# An antibody Fv against a bacterial transcriptional regulator

A tyrosine sits at the end of a helix in this bacterial transcriptional regulator, where the third loops of both antibody chains converge on it. Around it lie mostly helical surfaces bearing hydrophobic patches and charged side chains. All structures and binding outcomes here come from a model, and none has been measured.

Target sequence, possibly one domain of the protein: MANEICPVRDVIARISDKWSILSIYALGAYGKLRFSELIHKIDGISHRMLTVTLRNLEGDGYIKRTVYAEVPPRVDYELTELGRSLMQELSGIIGWAEKNGKEILAFRNKK

Starting Fv: VH: EVKLVESGGGLVKPGGSLKLSCTASGIKLSSYVMSWVRQIPEKRLEWVASIKFTGSTYYPDSVKGRFTISRDNVRNILYLQMSSLRSEDTALYYCARTGNDSYWGQGTLVTVSS VL: DIVMTQAAFSNPVTLGTSASISCRSTKSIDDSNGFNNLYWYLQKPGQSPQLLIYQLSNLASGVPDRFSSSGSGTDFTLRISRVEAEDVGVYYCAQIDEFSATFGGGTKLEIK

Structure prediction before any mutation:
Amino acid sequence: MANEICPVRDVIARISDKWSILSIYALGAYGKLRFSELIHKIDGISHRMLTVTLRNLEGDGYIKRTVYAEVPPRVDYELTELGRSLMQELSGIIGWAEKNGKEILAFRNKK
Amino acid sequence: EVKLVESGGGLVKPGGSLKLSCTASGIKLSSYVMSWVRQIPEKRLEWVASIKFTGSTYYPDSVKGRFTISRDNVRNILYLQMSSLRSEDTALYYCARTGNDSYWGQGTLVTVSS
Amino acid sequence: DIVMTQAAFSNPVTLGTSASISCRSTKSIDDSNGFNNLYWYLQKPGQSPQLLIYQLSNLASGVPDRFSSSGSGTDFTLRISRVEAEDVGVYYCAQIDEFSATFGGGTKLEIK
């Protein structure tokens, strides 16, 4: 067990970045969103960074990309069942950070 | 299929308390921002409480301090604890998801009357 | 605080013609990027509200394309082309953010 490549470490590594967490959170909070709506909901993310983030999340099965035949084509993103279960686990950590953030910052600022 | 079923409504005197329940199937409530929305007998809709995935709760000033939204993640039940009830709180209370993937129950009636 | 205002009744329309329902907010509901959190709901008699339009102009799942919505800032319009008998009900506009909502008073669609 300890010496094998653990799927746990790989799964955690691919979702541990700020943009993945914020993308999952936005889709959880608002429901399905277009790319431009996600850019708007995620402060500071670039078009390139969101493109990479959504591709990785889709590749791991956390989000579903749906293309509609319109002019111009509409593309919607939404959480899968797996994505929603991940979002719930992440929300526990986010809630913990909200609760403890002032204390953590106070320790950090004790130089 | 998503189904939300509210219960616990009834007649209560002013100043009284009542706890509403919303039993959900087809979704896991802890994965959504969930809300209570009431409909006043004259068909006006009013949001009265929300709970986020993190457990954080939000209320309009009209009910703040009197209403408490909560969630039992194991039983998949959303609650609204109402206290210090007033005649103005008389309404049909919906358990709802109001975002881009909208779901609503059928409502439970709360009547506040002497 | 934002107030959403609607007339209680639409102008009566003949089946198969178009109808328009107006909604006005007391403050702009466009965000800093011009993105709009306007929603439209239909409540048919004896039913719960159902979502028609989200974020100004996007049709909800299963809503026919004869429904459309437009507007900006404080003034918004829902348009129904080719009104059908099944469209009877009360139409609500709403401003909805991550965790709160403000609804208009509703507009009852009248058919001649």
């Amino acid at each position: 067990m300890a010496n094998e490549i653990c799927p746990v470490r790989d799964v955690i590594a691919r979702i541990s970045d700020k943009w993945s967490i914020l993308s999952i959170y936005a889709l959880g909070a608002y429901g399905k969103l277009r790319f431009s709506e996600l850019i708007h909901k995620i402060d500071g993310i670039s078009h390139r960074m969101l493109t990479v983030t959504l591709r990785n999340l889709e590749g791991d099965g956390y989000i579903k990309r749906t293309v509609y035949a319109e002019v111009p084509p509409r593309v919607d993103y939404e959480l899968t069942e797996l994505g929603r279960s991940l979002m719930q686990e992440l929300s526990g950590i986010i809630g913990w950070a909200e609760k403890n953030g002032k204390e953590i910052l106070a320790f950090r600022n004790k130089k | 299929e998503v189904k939300l079923v509210e219960s616990g409504g009834g007649l209560v005197k002013p100043g009284g308390s009542l706890k509403l329940s919303c039993t959900a199937s087809g979704i896991k409530l802890s994965s959504y921002v969930m809300s209570w929305v009431r409909q006043i007998p004259e068909k006006r809709l009013e949001w009265v409480a929300s709970i986020k995935f993190t457990g954080s709760t939000y209320y309009p000033d009209s009910v703040k301090g009197r209403f408490t939204i909560s969630r039992d993640n194991v039983r998949n039940i959303l609650y609204l604890q109402m206290s210090s009830l007033r005649s103005e709180d008389t309404a049909l209370y919906y358990c709802a998801r109001t975002g881009n993937d909208s779901y609503w129950g059928q409502g439970t009636l709360v009547t506040v009357s002497s | 605080d934002i107030v959403m205002t609607q007339a209680a009744f639409s102008n009566p329309v003949t089946l198969g013609t178009s109808a328009s329902i107006s909604c006005r907010s007391t403050k702009s509901i466009d965000d800093s990027n011009g993105f709009n959190n306007l929603y439209w709901y239909l409540q048919k008699p004896g039913q719960s509200p159902q979502l028609l339009i989200y974020q100004l102009s996007n049709l909800a799942s299963g809503v026919p394309d004869r429904f459309s919505s437009s507007g900006s800032g404080t003034d918004f319009t829902l348009r129904i082309s080719r009104v059908e008998a099944e469209d009877v009900g009360v139409y609500y506009c709403a401003q909805i953010d991550e965790f709160s909502a403000t609804f208009g008073g509703g507009t009852k669609l009248e058919i001649k």

The prefixes H: and L: mark the antibody's heavy and light chains, each numbered sequentially. Residues without a prefix belong to the target, whose central tyrosine is Tyr30.

Initially, CDR-H1 faces Arg84 and Gln88, while CDR-H2 lies against Tyr25, Ala29 and the helix running from Met87 to Glu98. CDR-H3 hydrogen-bonds to the backbone around Tyr30, and CDR-L1 reaches Glu37 and His40. Each variant is compared with the parent, the best design up to that point.

## The heavy-chain rim and CDR-L1

With H:p.Ser31Gln, the design ranks about level with the parent. Serine already lies against Arg84 and makes a backbone hydrogen bond to it. The longer glutamine keeps both contacts and also hydrogen-bonds to Gln88, but this brings no clear predicted gain, and the swap is not kept.

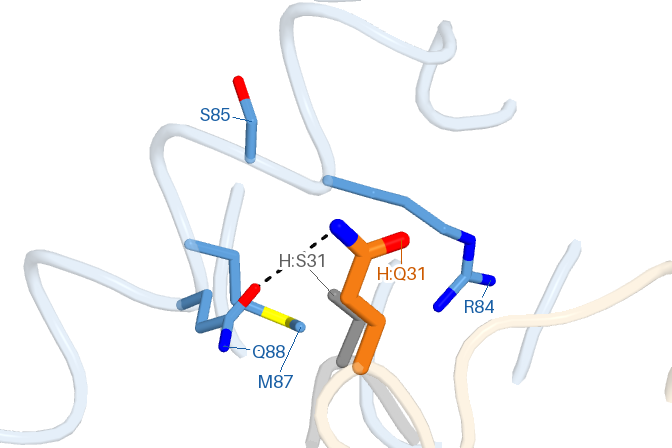
H:p.Ser31Gln near Arg84 and Gln88, with the old side chain gray, the new one orange and target residues blue. Throughout, dashed lines are the polar contacts of just the one model drawn; the discussion ignores those that don't recur across predictions.

The double swap H:p.Val33Pro/H:p.Ser56Asp ranks worse. In the parent, H:Val33 grazes Ala29 and H:Ser56 hydrogen-bonds to Glu98. The variant cannot be placed reliably on the target, so explanations are tentative: aspartate may repel Glu98, or proline may distort CDR-H1.

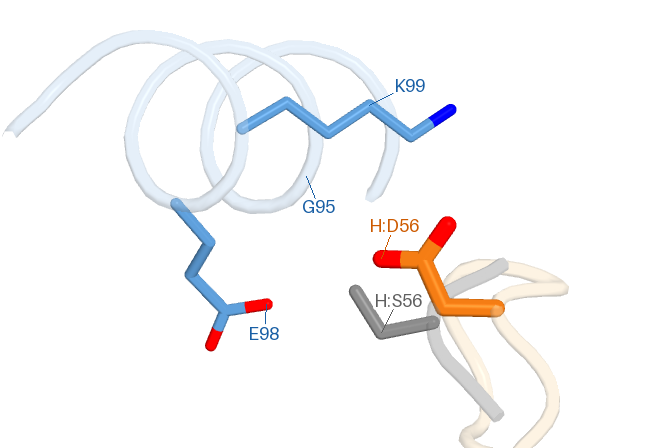
H:p.Ser56Asp with Gly95, Glu98 and Lys99.

The modelled interface deteriorates with L:p.Ile29Val/L:p.Asp30Val. Neither original residue touches the target consistently, and the variant's binding position is uncertain. Contacts do not explain the result, although these residues may support the shape of CDR-L1.

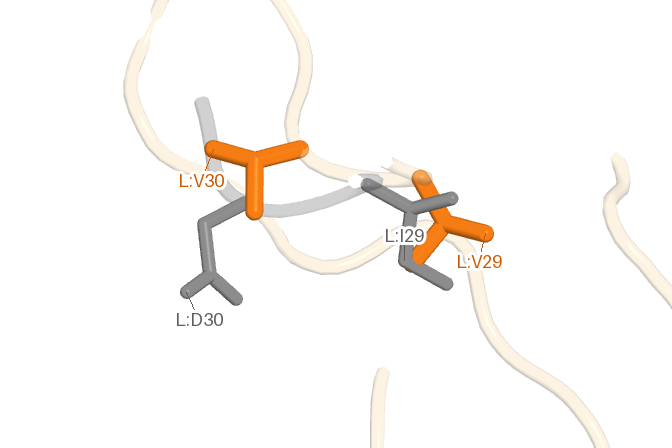
L:p.Ile29Val/L:p.Asp30Val, with no target residue close enough to be drawn.

## The Met87 patch and the His40–Lys41 edge

H:p.Phe53Met improves the modelled interface and becomes the parent. Phenylalanine rests against Tyr25, Gly28, Ala29, Met87 and Ser91. Methionine gives up the packing against Ser91 but keeps the backbone hydrogen bond to it, along with the other neighbours. Elsewhere, L:Asn33 stops packing against His40. A flexible hydrophobic side chain may fit this patch between helices more comfortably than a rigid ring.

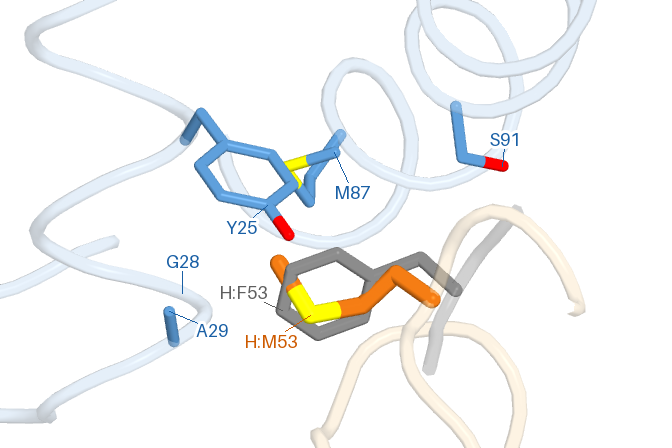
H:p.Phe53Met among Tyr25, Gly28, Ala29, Met87 and Ser91.

L:p.Asn37Tyr leaves the ranking essentially unchanged. Asparagine only brushes Lys41, whereas tyrosine is long enough to hydrogen-bond to it. L:Phe35 gains contact with Tyr30, but H:Ser30 loses its bond to Gln88, among other shifts. The gains and losses may cancel, and the parent stays.

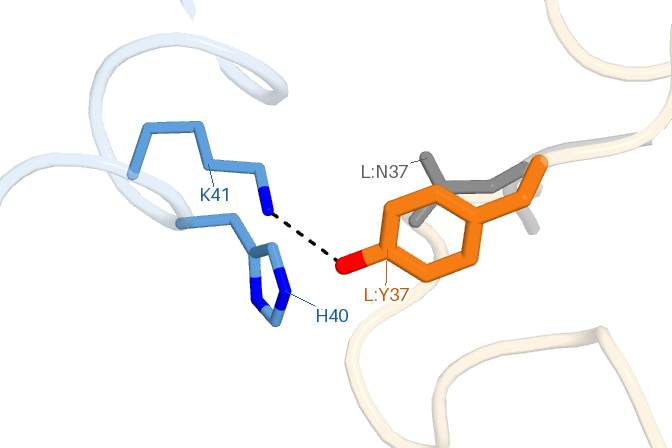
L:p.Asn37Tyr beside His40 and Lys41.

The modelled interface also holds steady with L:p.Asp31Ser. In this parent, the aspartate lies against His40 and hydrogen-bonds to it, while serine makes no lasting target contact. That interaction appears dispensable, perhaps because water can satisfy the same polar groups. The swap is not adopted.

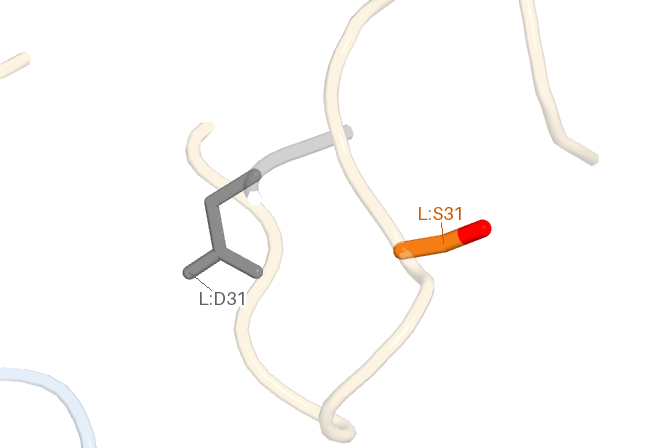
L:p.Asp31Ser, with the old binder laid onto the new pose and no target residue close enough to be drawn.

## Tyr30 and the helix from Arg84 to Glu98

H:p.Ser31Gln/H:p.Gly99Leu/L:p.Asn37Tyr/L:p.Asp97Asn ranks far better, and all four swaps pass into the new parent. H:Gly99 offers Tyr30 almost no surface, whereas leucine settles against it. L:Tyr37 now contacts Tyr30 as well as bonding to Lys41, and H:Gln31 again reaches Gln88. L:Asn97, like the aspartate before it, only skims Tyr30. Elsewhere, H:Tyr32 gains a hydrogen bond to Arg84 and L:Asp31 lets go of His40.

Fuller enclosure of Tyr30 is a plausible explanation. H:Gln31 and L:Tyr37 each made little difference alone, but the other swaps are not tested separately, so the credit belongs to the combination.

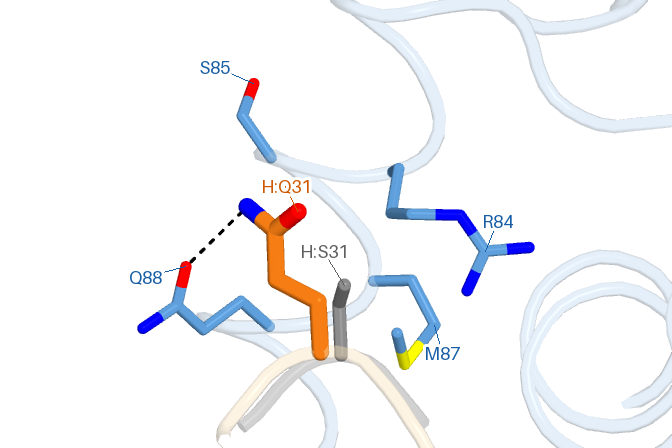
H:p.Ser31Gln with Arg84, Ser85, Met87 and Gln88.

With H:p.Lys52Asn/H:p.Thr54Phe, the modelled interface deteriorates sharply. H:Lys52 forms a salt bridge with Glu98 in this parent, and the short, neutral asparagine merely grazes Tyr25. Phenylalanine keeps threonine's contacts with Tyr25, Ser91 and Ile94 but loses Gly95. Hydrogen bonds from CDR-H3 to the Ala29 and Tyr30 backbone also disappear. The lost charge pair, a bulky ring displacing the heavy chain, or both could be responsible.

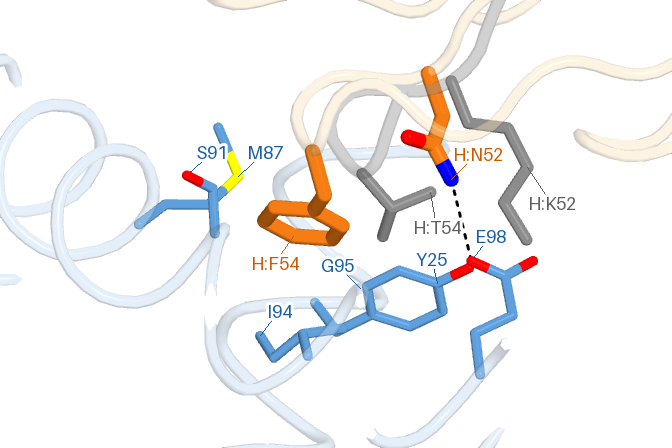
H:p.Lys52Asn/H:p.Thr54Phe near Tyr25, Ser91, Ile94, Gly95 and Glu98.

H:p.Gln31Asp/H:p.Lys52Val ranks about the same as the parent, which is retained. Aspartate preserves the hydrogen bonds to Arg84 and Gln88, though it no longer packs against the latter. Valine hardly reaches Tyr25 and cannot pair with Glu98, while L:Glu98 gains a salt bridge to Lys41. The charge pair at H:52 is therefore not indispensable in the model, although the new bridge or the acid near Arg84 may offset its loss.

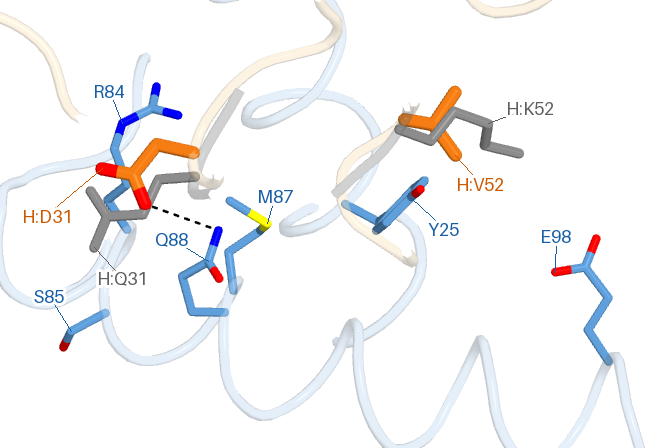
H:p.Gln31Asp/H:p.Lys52Val with Tyr25, Arg84, Gln88 and Glu98.

A far worse ranking follows H:p.Gln31Asp/H:p.Tyr32Asp/H:p.Ser56Tyr/L:p.Leu59Glu. In the parent, H:Gln31 and H:Tyr32 both engage Arg84, H:Ser56 bonds to Glu98, and L:Leu59 brushes Arg74. The model finds no dependable arrangement for the new complex. H:Asp31 was tolerated in the previous variant, which casts more suspicion on the other swaps or their combination. Evidently, adding acids near target arginines does not guarantee better predicted binding.

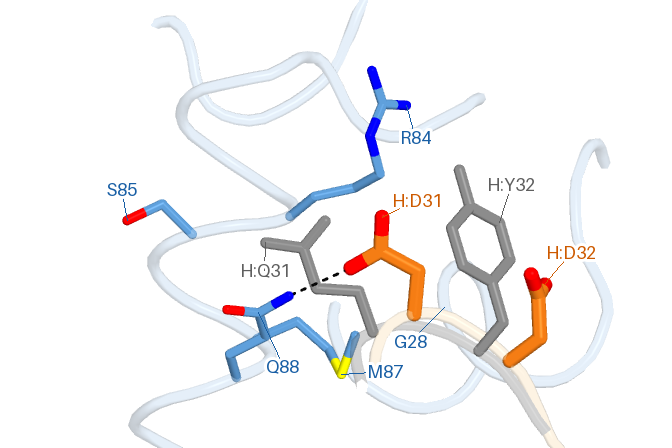
H:p.Gln31Asp/H:p.Tyr32Asp near Gly28, Arg84, Met87 and Gln88.

H:p.Val33Ala/H:p.Thr54Ser/H:p.Leu99Ile/L:p.Tyr54Pro ranks worse. Alanine loses valine's contact with Ala29. Serine trades threonine's packing against Tyr25, Ser91, Ile94 and Gly95 for a hydrogen bond to Glu98. Isoleucine still meets Tyr30, while proline removes the framework tyrosine's faint contacts with Lys32 and Asp76. H:Met53 also comes away from Tyr25 and Ala29. Thinner hydrophobic packing is a reasonable explanation, though no single swap is isolated.

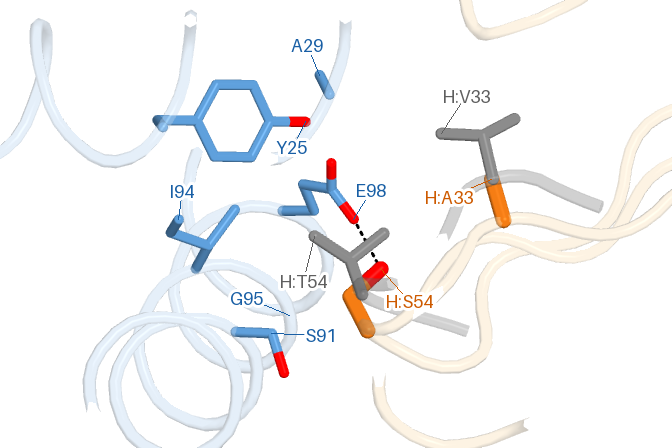
H:p.Val33Ala/H:p.Thr54Ser with Tyr25, Ala29, Ser91, Ile94 and Glu98.

The modelled interface deteriorates greatly under H:p.Thr54Ile/L:p.Glu98Val. Isoleucine keeps threonine's contacts with Ser91, Ile94 and Gly95 but loses Tyr25. Valine still lies against Ala29 and Tyr30, yet the glutamate's hydrogen bond to Tyr25 and its backbone bond with Tyr30 are gone, as is the H:Met53 bond to Ser91. Both swaps withdraw a partner from Tyr25, suggesting that extra hydrophobicity cannot replace well-placed polar groups here.

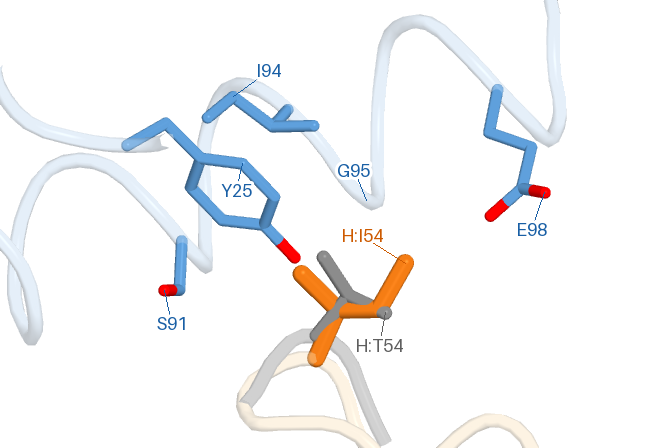
H:p.Thr54Ile with Tyr25, Ser91, Ile94, Gly95 and Glu98.

H:p.Lys52Arg/L:p.Ala101Ser ranks better and takes over as the parent. Arginine retains lysine's salt bridge with Glu98 and adds a hydrogen bond to Tyr25, as its broad guanidinium group can serve several acceptors. Neither residue at L:101 contacts the target consistently. Farther away, L:Asn33 bonds to Asp43, the L:Gly34 backbone bonds to His40, and L:Gln55 meets Leu33. Arginine offers the more direct explanation, but an indirect contribution from serine remains possible.

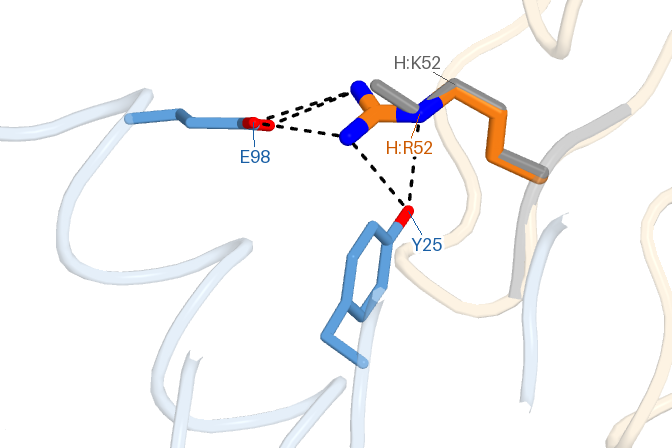
H:p.Lys52Arg with Tyr25 and Glu98.

## Gln88, the His40 edge and the Tyr25–Tyr30 stretch

H:p.Ser30Thr makes no appreciable difference to the ranking. Both hydroxyl side chains hydrogen-bond to Gln88, and threonine adds some packing against it. As with H:Gln31 alone, extra contact with this residue seems to count for little. The parent keeps its serine.

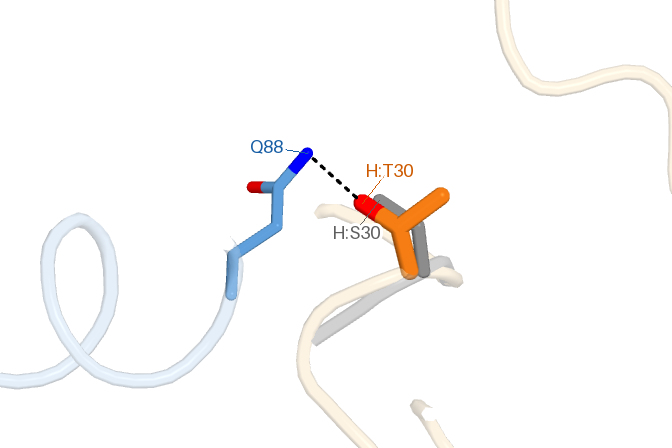
H:p.Ser30Thr beside Gln88.

With L:p.Tyr37Trp, the design ranks worse. Tyrosine lies against Tyr30 and hydrogen-bonds to Lys41, whereas tryptophan holds neither contact. L:Asn33 and L:Gly34 also lose contacts with His40 and Asp43. The indole has no hydroxyl to offer lysine, and its bulk may shift CDR-L1. Since the small asparagine matched tyrosine in an earlier parent, poor fit is probably more important than the missing bond alone.

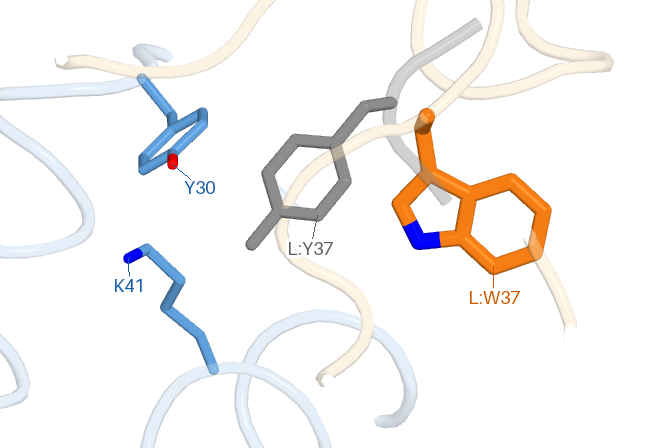
L:p.Tyr37Trp near Tyr30 and Lys41.

H:p.Arg52Ser/L:p.Tyr39Leu causes a steep deterioration of the modelled interface. Serine scarcely reaches Tyr25 and makes neither of arginine's bonds. Leucine loses the light touch that L:Tyr39 has on Tyr30, and CDR-L1 loses hydrogen bonds to His40 and Asp43. Given the earlier tolerance of valine at H:52, the missing salt bridge may be only part of the cause. L:Tyr39 could also be supporting the light-chain loops.

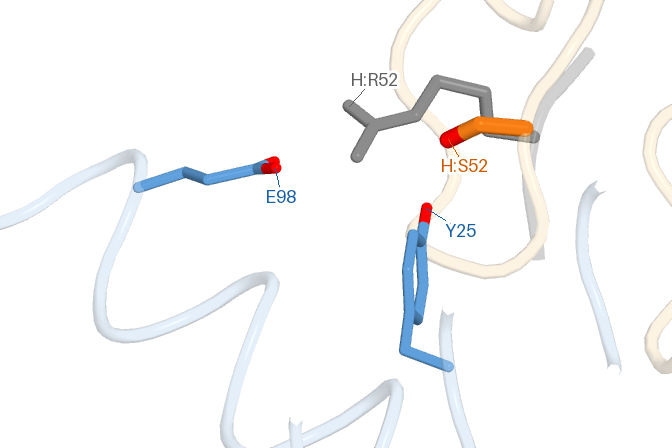
H:p.Arg52Ser with Tyr25 and Glu98.

The pair H:p.Arg97Phe/L:p.Tyr54Leu ranks worse. H:Arg97 sits close to the like-charged Arg84, but it also hydrogen-bonds to the Ala29 backbone. Neither new residue makes a stable target contact, so the marginal contacts of L:Tyr54 with Lys32 and Asp76 go too. H:Asn100 loses its bonds to the Tyr30 backbone, and H:Val33 leaves Ala29. The arginine may help position CDR-H3, outweighing any repulsion, although the framework swap could share the blame.

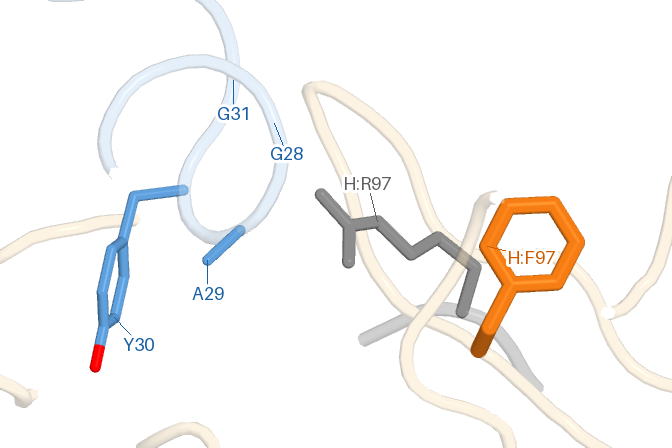
H:p.Arg97Phe near Gly28, Ala29, Tyr30 and Gly31.

H:p.Arg52Tyr/L:p.Gly34Thr ranks far below the parent. Tyrosine rests against Tyr25 but replaces neither the hydrogen bond to it nor the salt bridge with Glu98. Threonine loses glycine's backbone bond to His40 and only skims Ser36, Glu37 and His40. L:Asn33 also releases His40, while L:Asp31 takes it up. This rearrangement suggests that the loop needs glycine's conformational freedom, but the effects of the two swaps cannot be separated.

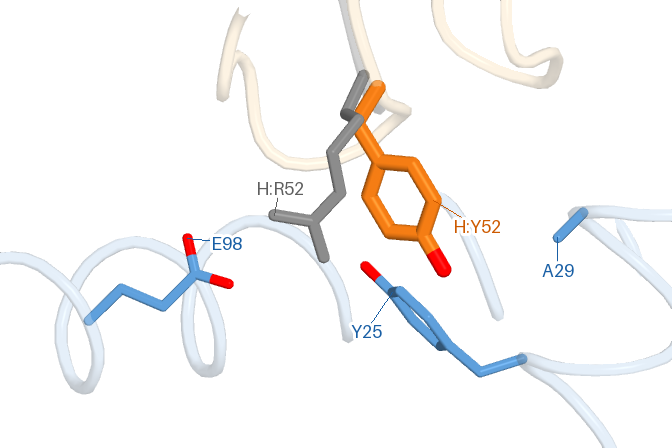
H:p.Arg52Tyr with Tyr25, Ala29 and Glu98.

## The whole interface

The best design is the parent established by H:p.Lys52Arg/L:p.Ala101Ser. Relative to the start, it carries H:p.Ser31Gln/H:p.Lys52Arg/H:p.Phe53Met/H:p.Gly99Leu/L:p.Asn37Tyr/L:p.Asp97Asn/L:p.Ala101Ser. It ranks far better than the starting Fv, and its interface is predicted with confidence.

Final Fv: VH: EVKLVESGGGLVKPGGSLKLSCTASGIKLSQYVMSWVRQIPEKRLEWVASIRMTGSTYYPDSVKGRFTISRDNVRNILYLQMSSLRSEDTALYYCARTLNDSYWGQGTLVTVSS VL: DIVMTQAAFSNPVTLGTSASISCRSTKSIDDSNGFNYLYWYLQKPGQSPQLLIYQLSNLASGVPDRFSSSGSGTDFTLRISRVEAEDVGVYYCAQINEFSSTFGGGTKLEIK

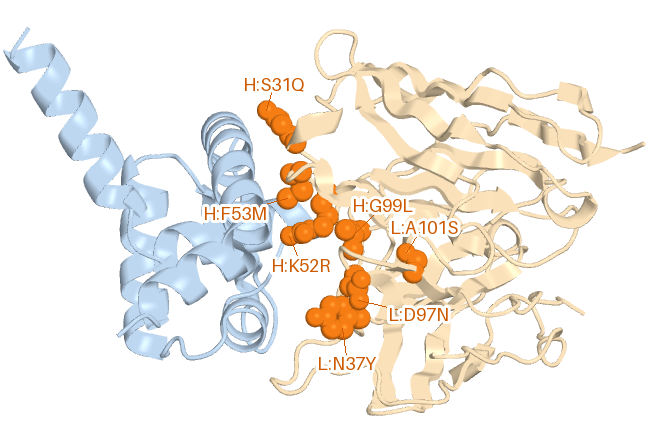
The final complex, with the target pale blue, the binder pale orange and side chains that differ from the start shown as orange spheres.

The predictions favor enclosing Tyr30 with hydrophobic and aromatic side chains, here H:Leu99, L:Phe35 and L:Tyr37, while H:Arg97 and H:Asn100 hydrogen-bond to the adjoining target backbone. The patch formed by Tyr25, Ala29 and Met87 prefers flexible methionine to phenylalanine at H:53, the only gain traced to a single swap. Beside it, the best design keeps a compact threonine at H:54 against Ser91, Ile94 and Gly95.

The model also favors polar partners for Tyr25: glutamate at L:98 and arginine at H:52, which additionally pairs with the target's Glu98. Arg84 is met by the ring of H:Tyr32 and the charge of H:Asp101, and His40 by L:Asn33 and L:Gly34. The small polar residues at H:30, H:31 and L:31 allow more latitude.

The predictions argue against tryptophan at L:37. Less certainly, because these swaps came in combinations, they discourage replacing H:Thr54, shrinking H:Val33, putting hydrophobic residues at H:97 or L:98, and altering possible loop supports such as L:Gly34 and L:Tyr39.